The starting design was a 113-residue nanobody set against the protein-export chaperone SecB from Leuconostoc. No binding measurements enter this account: every structure and outcome was computed.

Target: MAVINFNNYSITKANYNEVDSFVKPQDNEIHIQSKFDFKIIDNDSESKTVVLWFNVEDSDNLPFRINVEISGEFKYDKGQDHNDSGFDGFRANALAILYPYLRNVVSQLTLLSNKFPSFILPTVNMYAVVQKHDEAVGLIKEE

Starting nanobody: QVQLQESGGGLVQAGGSLRLSCAASGNSFSIGAMGWYRQAPGKEREFVAAIFGFGDTNYADSVKGRFTISRDNAKNTVYLQMNSLKPEDTAVYYCASGGRDYWGQGTQVTVSS

The two are predicted to dock like this:
């Protein structure tokens, strides 16, 4: 029995657009800055929605813009939460379940262009992601 | 590696305004939090403001109501609008990205009385 149970996901935003001003660099090395974020929506004591946001940031000589939002529906079983951590204690687990779907969507968006190699998001330690997010939210507490 | 470049610093009279910009370049994949920190001579670096991927913000108590952080969602550029500046706001202002993983070189803000 798991403390959190993943029900399903949906893609609520998926955009890919080429940037007309892009000039292929001499070394064929394309620089991409990308960012992601998450938020938790408490629907009730058991039902939680995890939203994962991804964006390719504007930069010098950007080849394309991508924006994806994906929504995951989770059930929280308080009876299995023996440490009484709440859903917040399982955010990294929820992100780890949802992230592979984000990776797939981003890969497919770039693959469909048939102009650039498929953009595959890296493997990520979601415990580290949550920690860095909490540090930024808490602002100075971790100093 | 991402590189961060601050601009917009300078000398201003007390009560005046400045707008700082932070532009990023290079390769990165990171959390969407970007922020501003400052360091006065002989003091520790302190938090000023942060903005997150979904657009929510947070401010140090000392700047609430006077400073506004913003981001162009289609750009990797963060702004700090600083109003009603005081001599105690004098510091080098640093941009940070990825929850303090990457730092700029800093831009000097000097507020004269």
């Amino acid at each position: 029995m798991a403390v959190i149970n993943f029900n399903n996901y949906s893609i609520t935003k998926a955009n890919y657009n080429e940037v007309d001003s892009f000039v292929k660099p001499q070394d064929n090395e394309i620089h991409i800055q990308s960012k992601f974020d998450f938020k938790i929506i408490d629907n009730d004591s058991e039902s939680k929605t995890v939203v994962l946001w991804f964006n390719v940031e504007d930069s010098d000589n950007l080849p394309f813009r991508i924006n994806v939002e994906i929504s995951g529906e989770f059930k929280y079983d308080k009876g299995q939460d023996h440490n009484d951590s709440g859903f917040d204690g399982f955010r990294a687990n929820a992100l780890a379940i949802l992230y592979p779907y984000l990776r797939n969507v981003v890969s497919q968006l770039t693959l469909l262009s048939n102009k650039f190699p498929s953009f595959i998001l890296p493997t990520v330690n979601m415990y580290a992601v949550v920690q860095k997010h909490d540090e930024a939210v808490g602002l100075i507490k971790e100093e | 590696q991402v590189q961060l470049q601050e601009s917009g610093g300078g000398l201003v009279q007390a009560g005046g305004s400045l707008r700082l910009s932070c532009a990023a370049s290079g390769n990165s994949f990171s959390i969407g939090a970007m922020g501003w920190y400052r360091q006065a001579p002989g003091k520790e670096r302190e938090f000023v403001a942060a903005i997150f991927g979904f657009g929510d913000t947070n401010y140090a108590d000392s700047v609430k109501g006077r400073f506004t952080i913003s981001r162009d969602n289609a750009k990797n550029t963060v702004y700090l609008q600083m109003n009603s500046l005081k001599p105690e706001d004098t510091a080098v202002y640093y941009c940070a990205s990825g929850g303090r993983d990457y730092w700029g070189q800093g831009t000097q803000v000097t507020v004269s009385s």

Residues are numbered sequentially along each chain, not by an antibody scheme. The binder's CDR1 lay along the target strand running from I32 to K39, pairing backbone to backbone and placing F29 in a largely hydrophobic pocket. CDR2 touched the far end of that strand and a nearby helix, while CDR3 formed salt bridges with that helix's K132 and E135. Each mutant was built on the best design so far, called the parent sequence.

## Mutant 1: G99T and R100Y

With G99T and R100Y, predicted binding went down sharply. The binder's R100 had formed a salt bridge with target E135 and rested against E143, while G99 only grazed the helix. Tyrosine cannot supply that positive charge, and threonine restricts a flexible loop. Either could have mattered, but the mutant had no reliable pose to inspect.

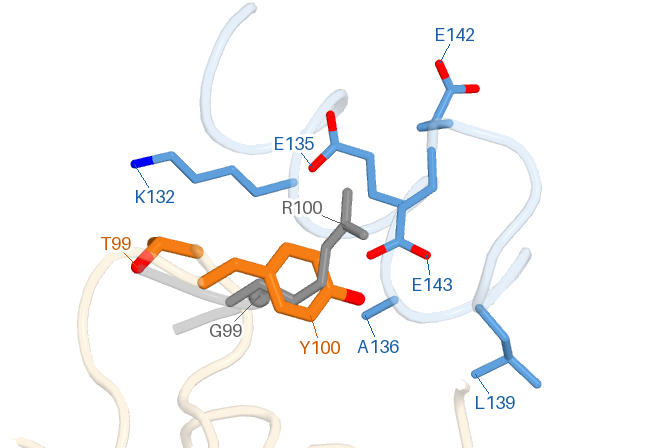
G99T and R100Y overlaid on the parent's pose near target K132, E135 and E143, with old side chains gray, new ones orange and target residues blue. In every panel, a dashed line is a polar contact in that particular model; the text goes by what most predictions agree on, which may be fewer bonds.

## Mutant 2: M34E and F52L

Carrying M34E and F52L, the nanobody was predicted to bind more tightly. In CDR1, M34 had simply leaned on target K35, whereas glutamate formed a salt bridge with it. In CDR2, the smaller L52 kept contact with target V137 but gave up A136. The charge pair is the likelier explanation, though the substitutions were not tested separately. Both were carried forward.

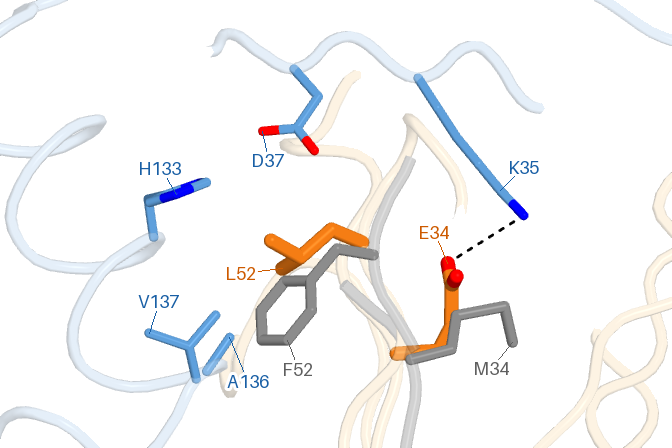
M34E and F52L beside target K35, A136 and V137.

## Mutant 3: G26S and F29I

Modelled binding after G26S and F29I was much weaker, and no dependable pose emerged. The binder's G26 had hydrogen-bonded through its backbone to target Q33, and F29 had nestled among target F36, F54, Y99, P122 and V124. A shorter, branched isoleucine may fit that aromatic pocket poorly, and serine may have constrained the loop.

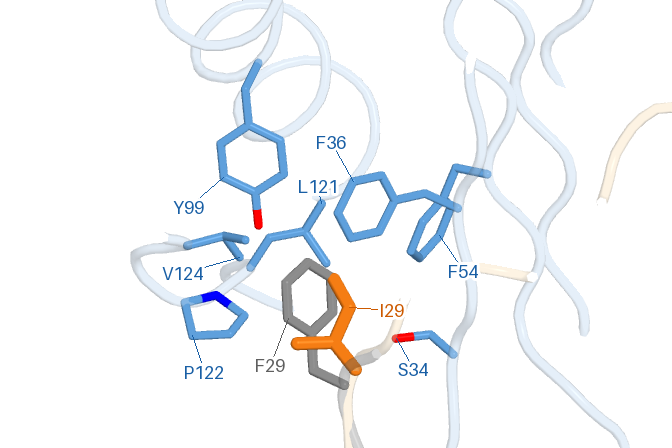
F29I among target F36, F54, Y99, P122 and V124.

## Mutant 4: F29Y and E34A

The computed verdict on F29Y with E34A was strongly destabilizing for binding. Tyrosine added a hydroxyl to the ring that had occupied the hydrophobic pocket, and alanine removed the charge that had paired with target K35. Both are plausible costs, but the mutant could not be placed with confidence.

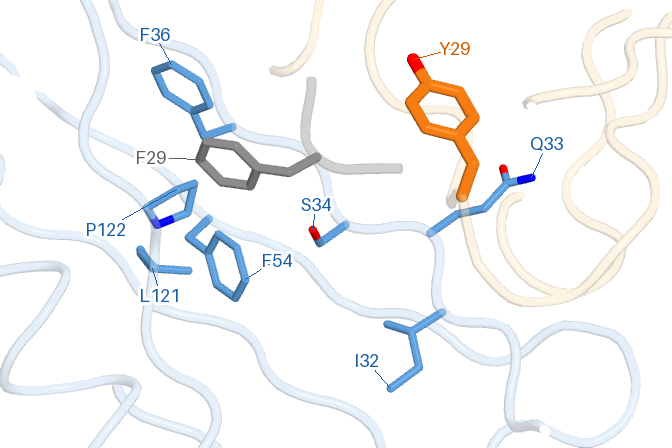
F29Y overlaid on the parent's pose near target S34, F36, F54 and P122.

## Mutant 5: L52S and N58Q

The mutant with L52S and N58Q was expected to bind about as strongly as the parent sequence. Serine only brushed target V137, where leucine had packed. Q58 still touched V137 but lost asparagine's hydrogen bond to its backbone. These CDR2 contacts therefore seemed to contribute little, and the parent sequence was retained.

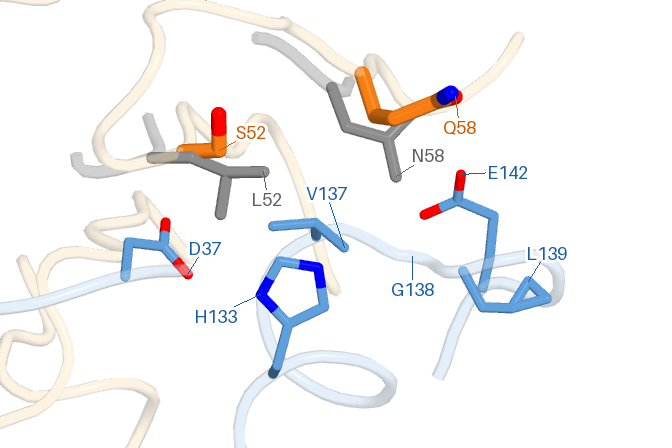
L52S and N58Q near target D37 and V137.

## Mutant 6: G32Y and A50F

Predicted binding fell steeply with G32Y and A50F. The binder's G32 had paired with the backbone of target F36, and A50 had just reached target A136. Large rings in place of such small residues may have crowded the interface or the nanobody itself, though there was no trustworthy pose to confirm it.

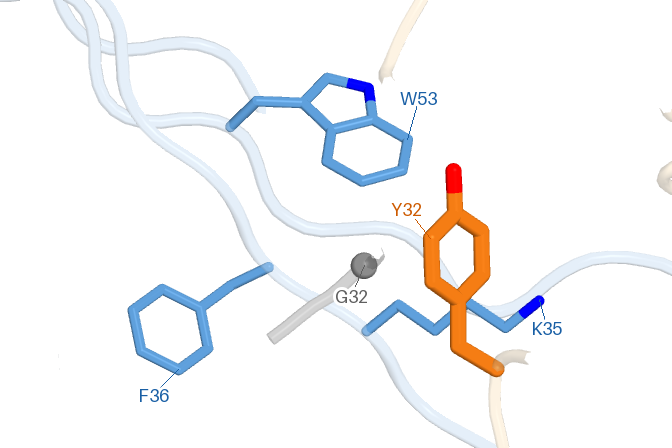
G32Y overlaid on the parent's pose near target K35, F36 and W53.

## Mutant 7: G32N and F54L

G32N and F54L gave a nanobody predicted to bind more loosely. N32 preserved the backbone pairing with target F36 and added contact with K35, so a side chain could fit here. The binder's F54 had spread across target D37, F38, K39, V51 and W53, but leucine reached only K39 and W53. That lost coverage was the more visible cost.

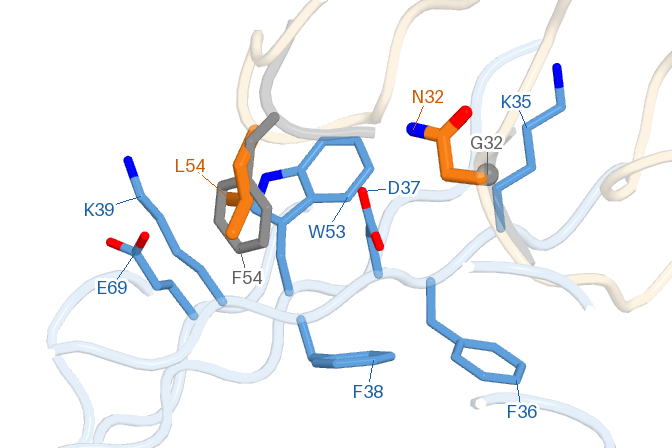
G32N and F54L against target K35, F36, K39 and W53.

## Mutant 8: S28H and I31Y

After S28H and I31Y, computed binding was stronger. The binder's I31 had touched target F36 and K132. Tyrosine extended that to D37, F38, V129 and H133, hydrogen-bonding with D37 and H133 as well. H28 kept the backbone pairing with target I32 and S34, losing an additional hydrogen bond to S34 but packing against Q33. Filling the groove between strand and helix probably helped most, and both substitutions joined the parent sequence.

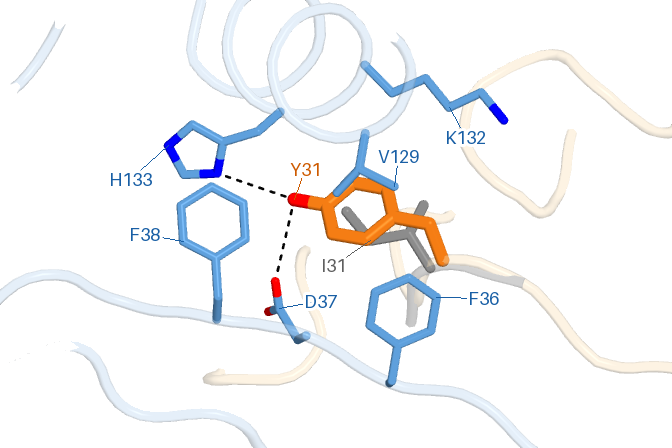
I31Y among target F36, D37, F38, V129, K132 and H133.

## Mutant 9: Y31A and D101Q

Y31A with D101Q was predicted to be highly destabilizing for binding. Alanine left the groove nearly empty, only skimming target F36, V124 and V129. In CDR3, D101 had formed a salt bridge with target K132, while glutamine found no lasting partner. New hydrogen bonds elsewhere apparently could not compensate.

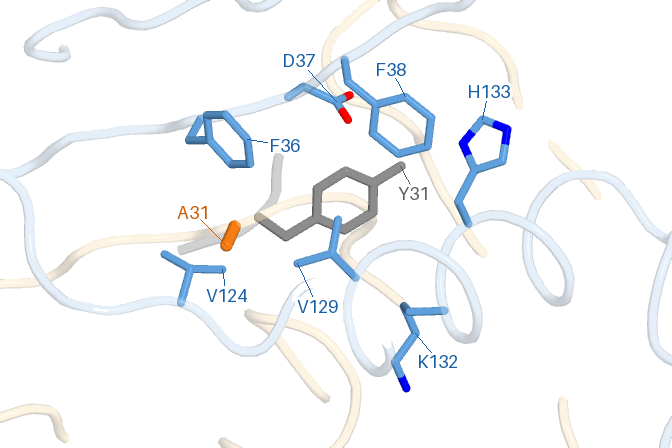
Y31A near target F36, V124, V129 and H133.

## Mutant 10: F54E and G98W

With F54E and G98W, the model bound far more weakly than the parent sequence and yielded no convincing pose. Glutamate replaced the binder's ring over target V51 and W53 with a negative charge, potentially close to target D37 and E69. Tryptophan added great bulk where G98 had hardly touched target K132. Either could have disrupted the fit.

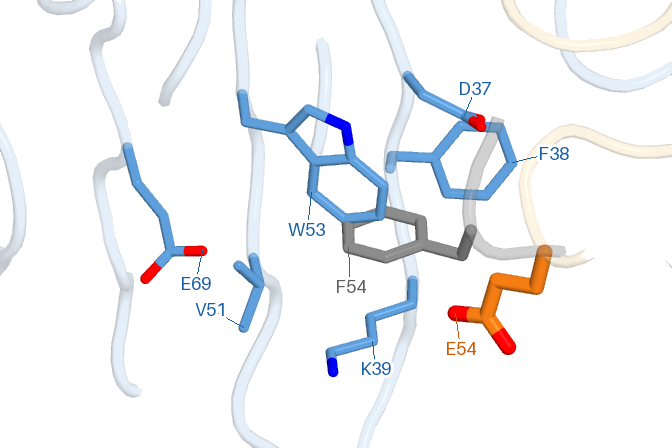
F54E near target D37, K39, V51, W53 and E69.

## Mutant 11: N58R and D101T

N58R and D101T sent predicted binding down. R58 still packed against target V137, with the hydrogen bond moving from the backbone of A136 to that of V137. T101 offered target K132 only a hydrogen bond in place of a salt bridge. Since position 58 had accepted glutamine earlier, the lost charge pair seems the likelier cause.

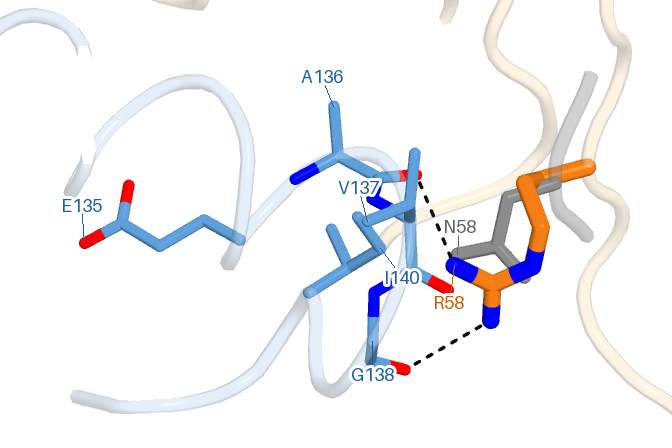
N58R beside target A136 and V137.

## Mutant 12: S30H and Y31Q

Given S30H and Y31Q, the nanobody was modelled as binding much more loosely. H30 maintained the backbone pairing with target S34 and F36 and gained contact with K35. Q31 made only glancing contacts in the groove that tyrosine had filled, and lost the hydrogen bonds to target D37 and H133. As with alanine, the missing ring was the probable problem.

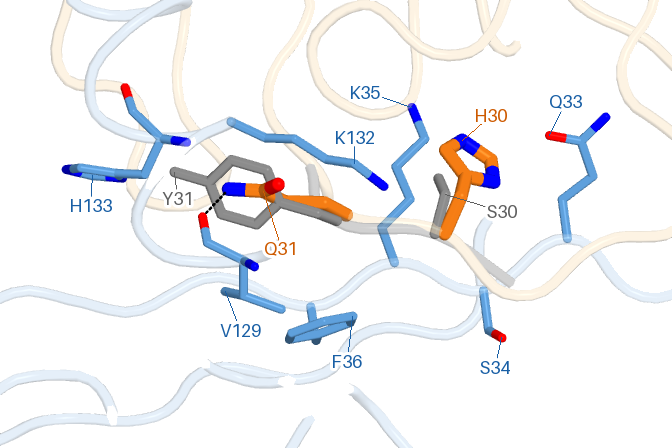
S30H and Y31Q near target S34, K35, F36 and H133.

## Mutant 13: Y31F and G98D

Expected binding after Y31F and G98D was stronger. Phenylalanine packed against the same groove residues as tyrosine without its hydrogen bonds, suggesting that the ring mattered more than the hydroxyl. D98 turned a faint contact with target K132 into a salt bridge, alongside the one from binder D101. The gain cannot be assigned to either substitution alone, and both were kept.

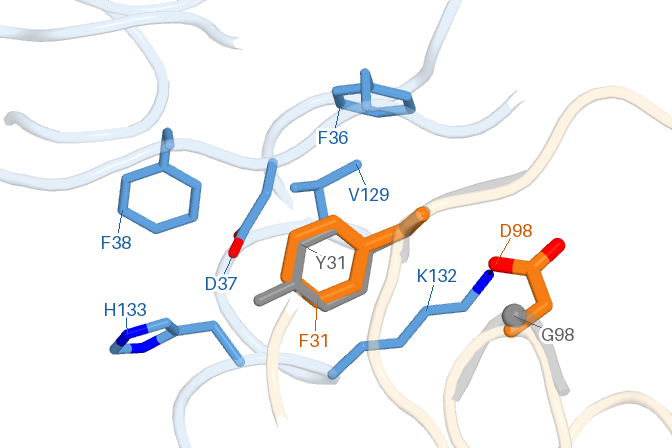
Y31F and G98D beside target F36, F38, K132 and H133.

## Mutant 14: F29W and N58H

F29W with N58H came out as severely destabilizing for predicted binding. Tryptophan stayed against target S34, F36, Y99, P122 and V124 but lost F54 and L121, as though the larger ring could not seat fully. H58 kept contact with target V137 but lost the hydrogen bond to A136. A similar loss had been tolerated with glutamine, which points toward position 29.

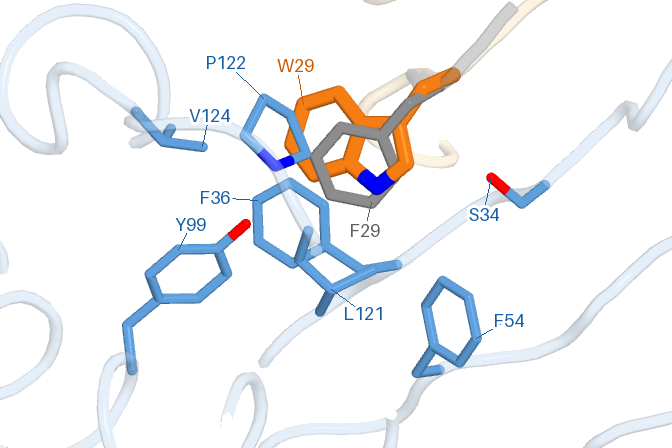
F29W among target F36, F54, Y99, L121 and P122.

## Mutant 15: N27Q and F31K

The mutant carrying N27Q and F31K was predicted to bind far more weakly than the parent sequence, with no reliable pose. The binder's N27 had packed against target H31 and hydrogen-bonded to the backbone of I32, a geometry that the longer glutamine might miss. Lysine removed the groove-filling ring and probably brought a like charge near target K132.

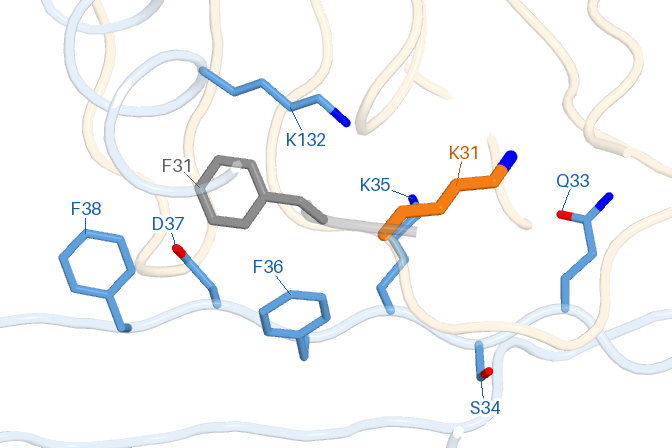
F31K overlaid on the parent's pose near target F36, D37, F38 and K132.

## What this target wants

The best design was mutant 13, which differed from the start by S28H, I31F, M34E, F52L and G98D. Its predicted binding was far better than the starting nanobody's, although confidence in the modelled interface was only moderate.

Final nanobody: QVQLQESGGGLVQAGGSLRLSCAASGNHFSFGAEGWYRQAPGKEREFVAAILGFGDTNYADSVKGRFTISRDNAKNTVYLQMNSLKPEDTAVYYCASDGRDYWGQGTQVTVSS

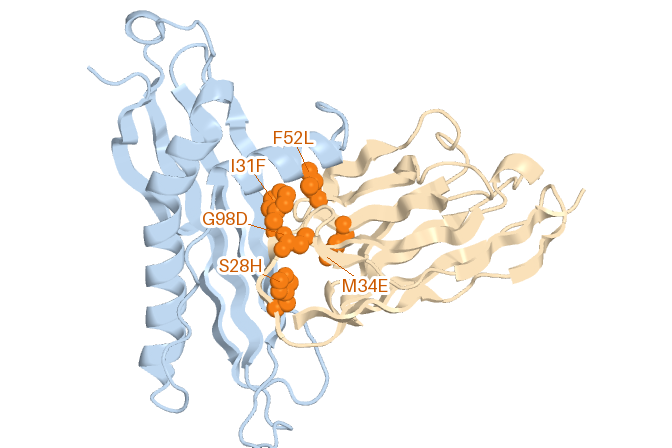
The final complex, with the target pale blue, the binder pale orange and side chains that differ from the start shown as orange spheres.

Substitutions always came in pairs, so individual preferences are inferences. The predictions favor a CDR1 whose backbone at positions 28, 30 and 32 pairs with the target strand, supported by aromatic anchors. These are phenylalanine at 29 in the hydrophobic pocket, phenylalanine or tyrosine at 31 between strand and helix, and phenylalanine at 54 over target V51 and W53.

Around those anchors, they favor complementary charges: binder E34 for target K35, D98 and D101 for K132, and R100 for E135 and E142. Binder positions 52 and 58 looked more forgiving. The predictions argue against resizing the ring at 29 or making it polar, putting small or polar non-aromatic residues at 31, shrinking or charging 54, removing the salt bridges, and placing bulky rings at the small positions 32, 50 and 98.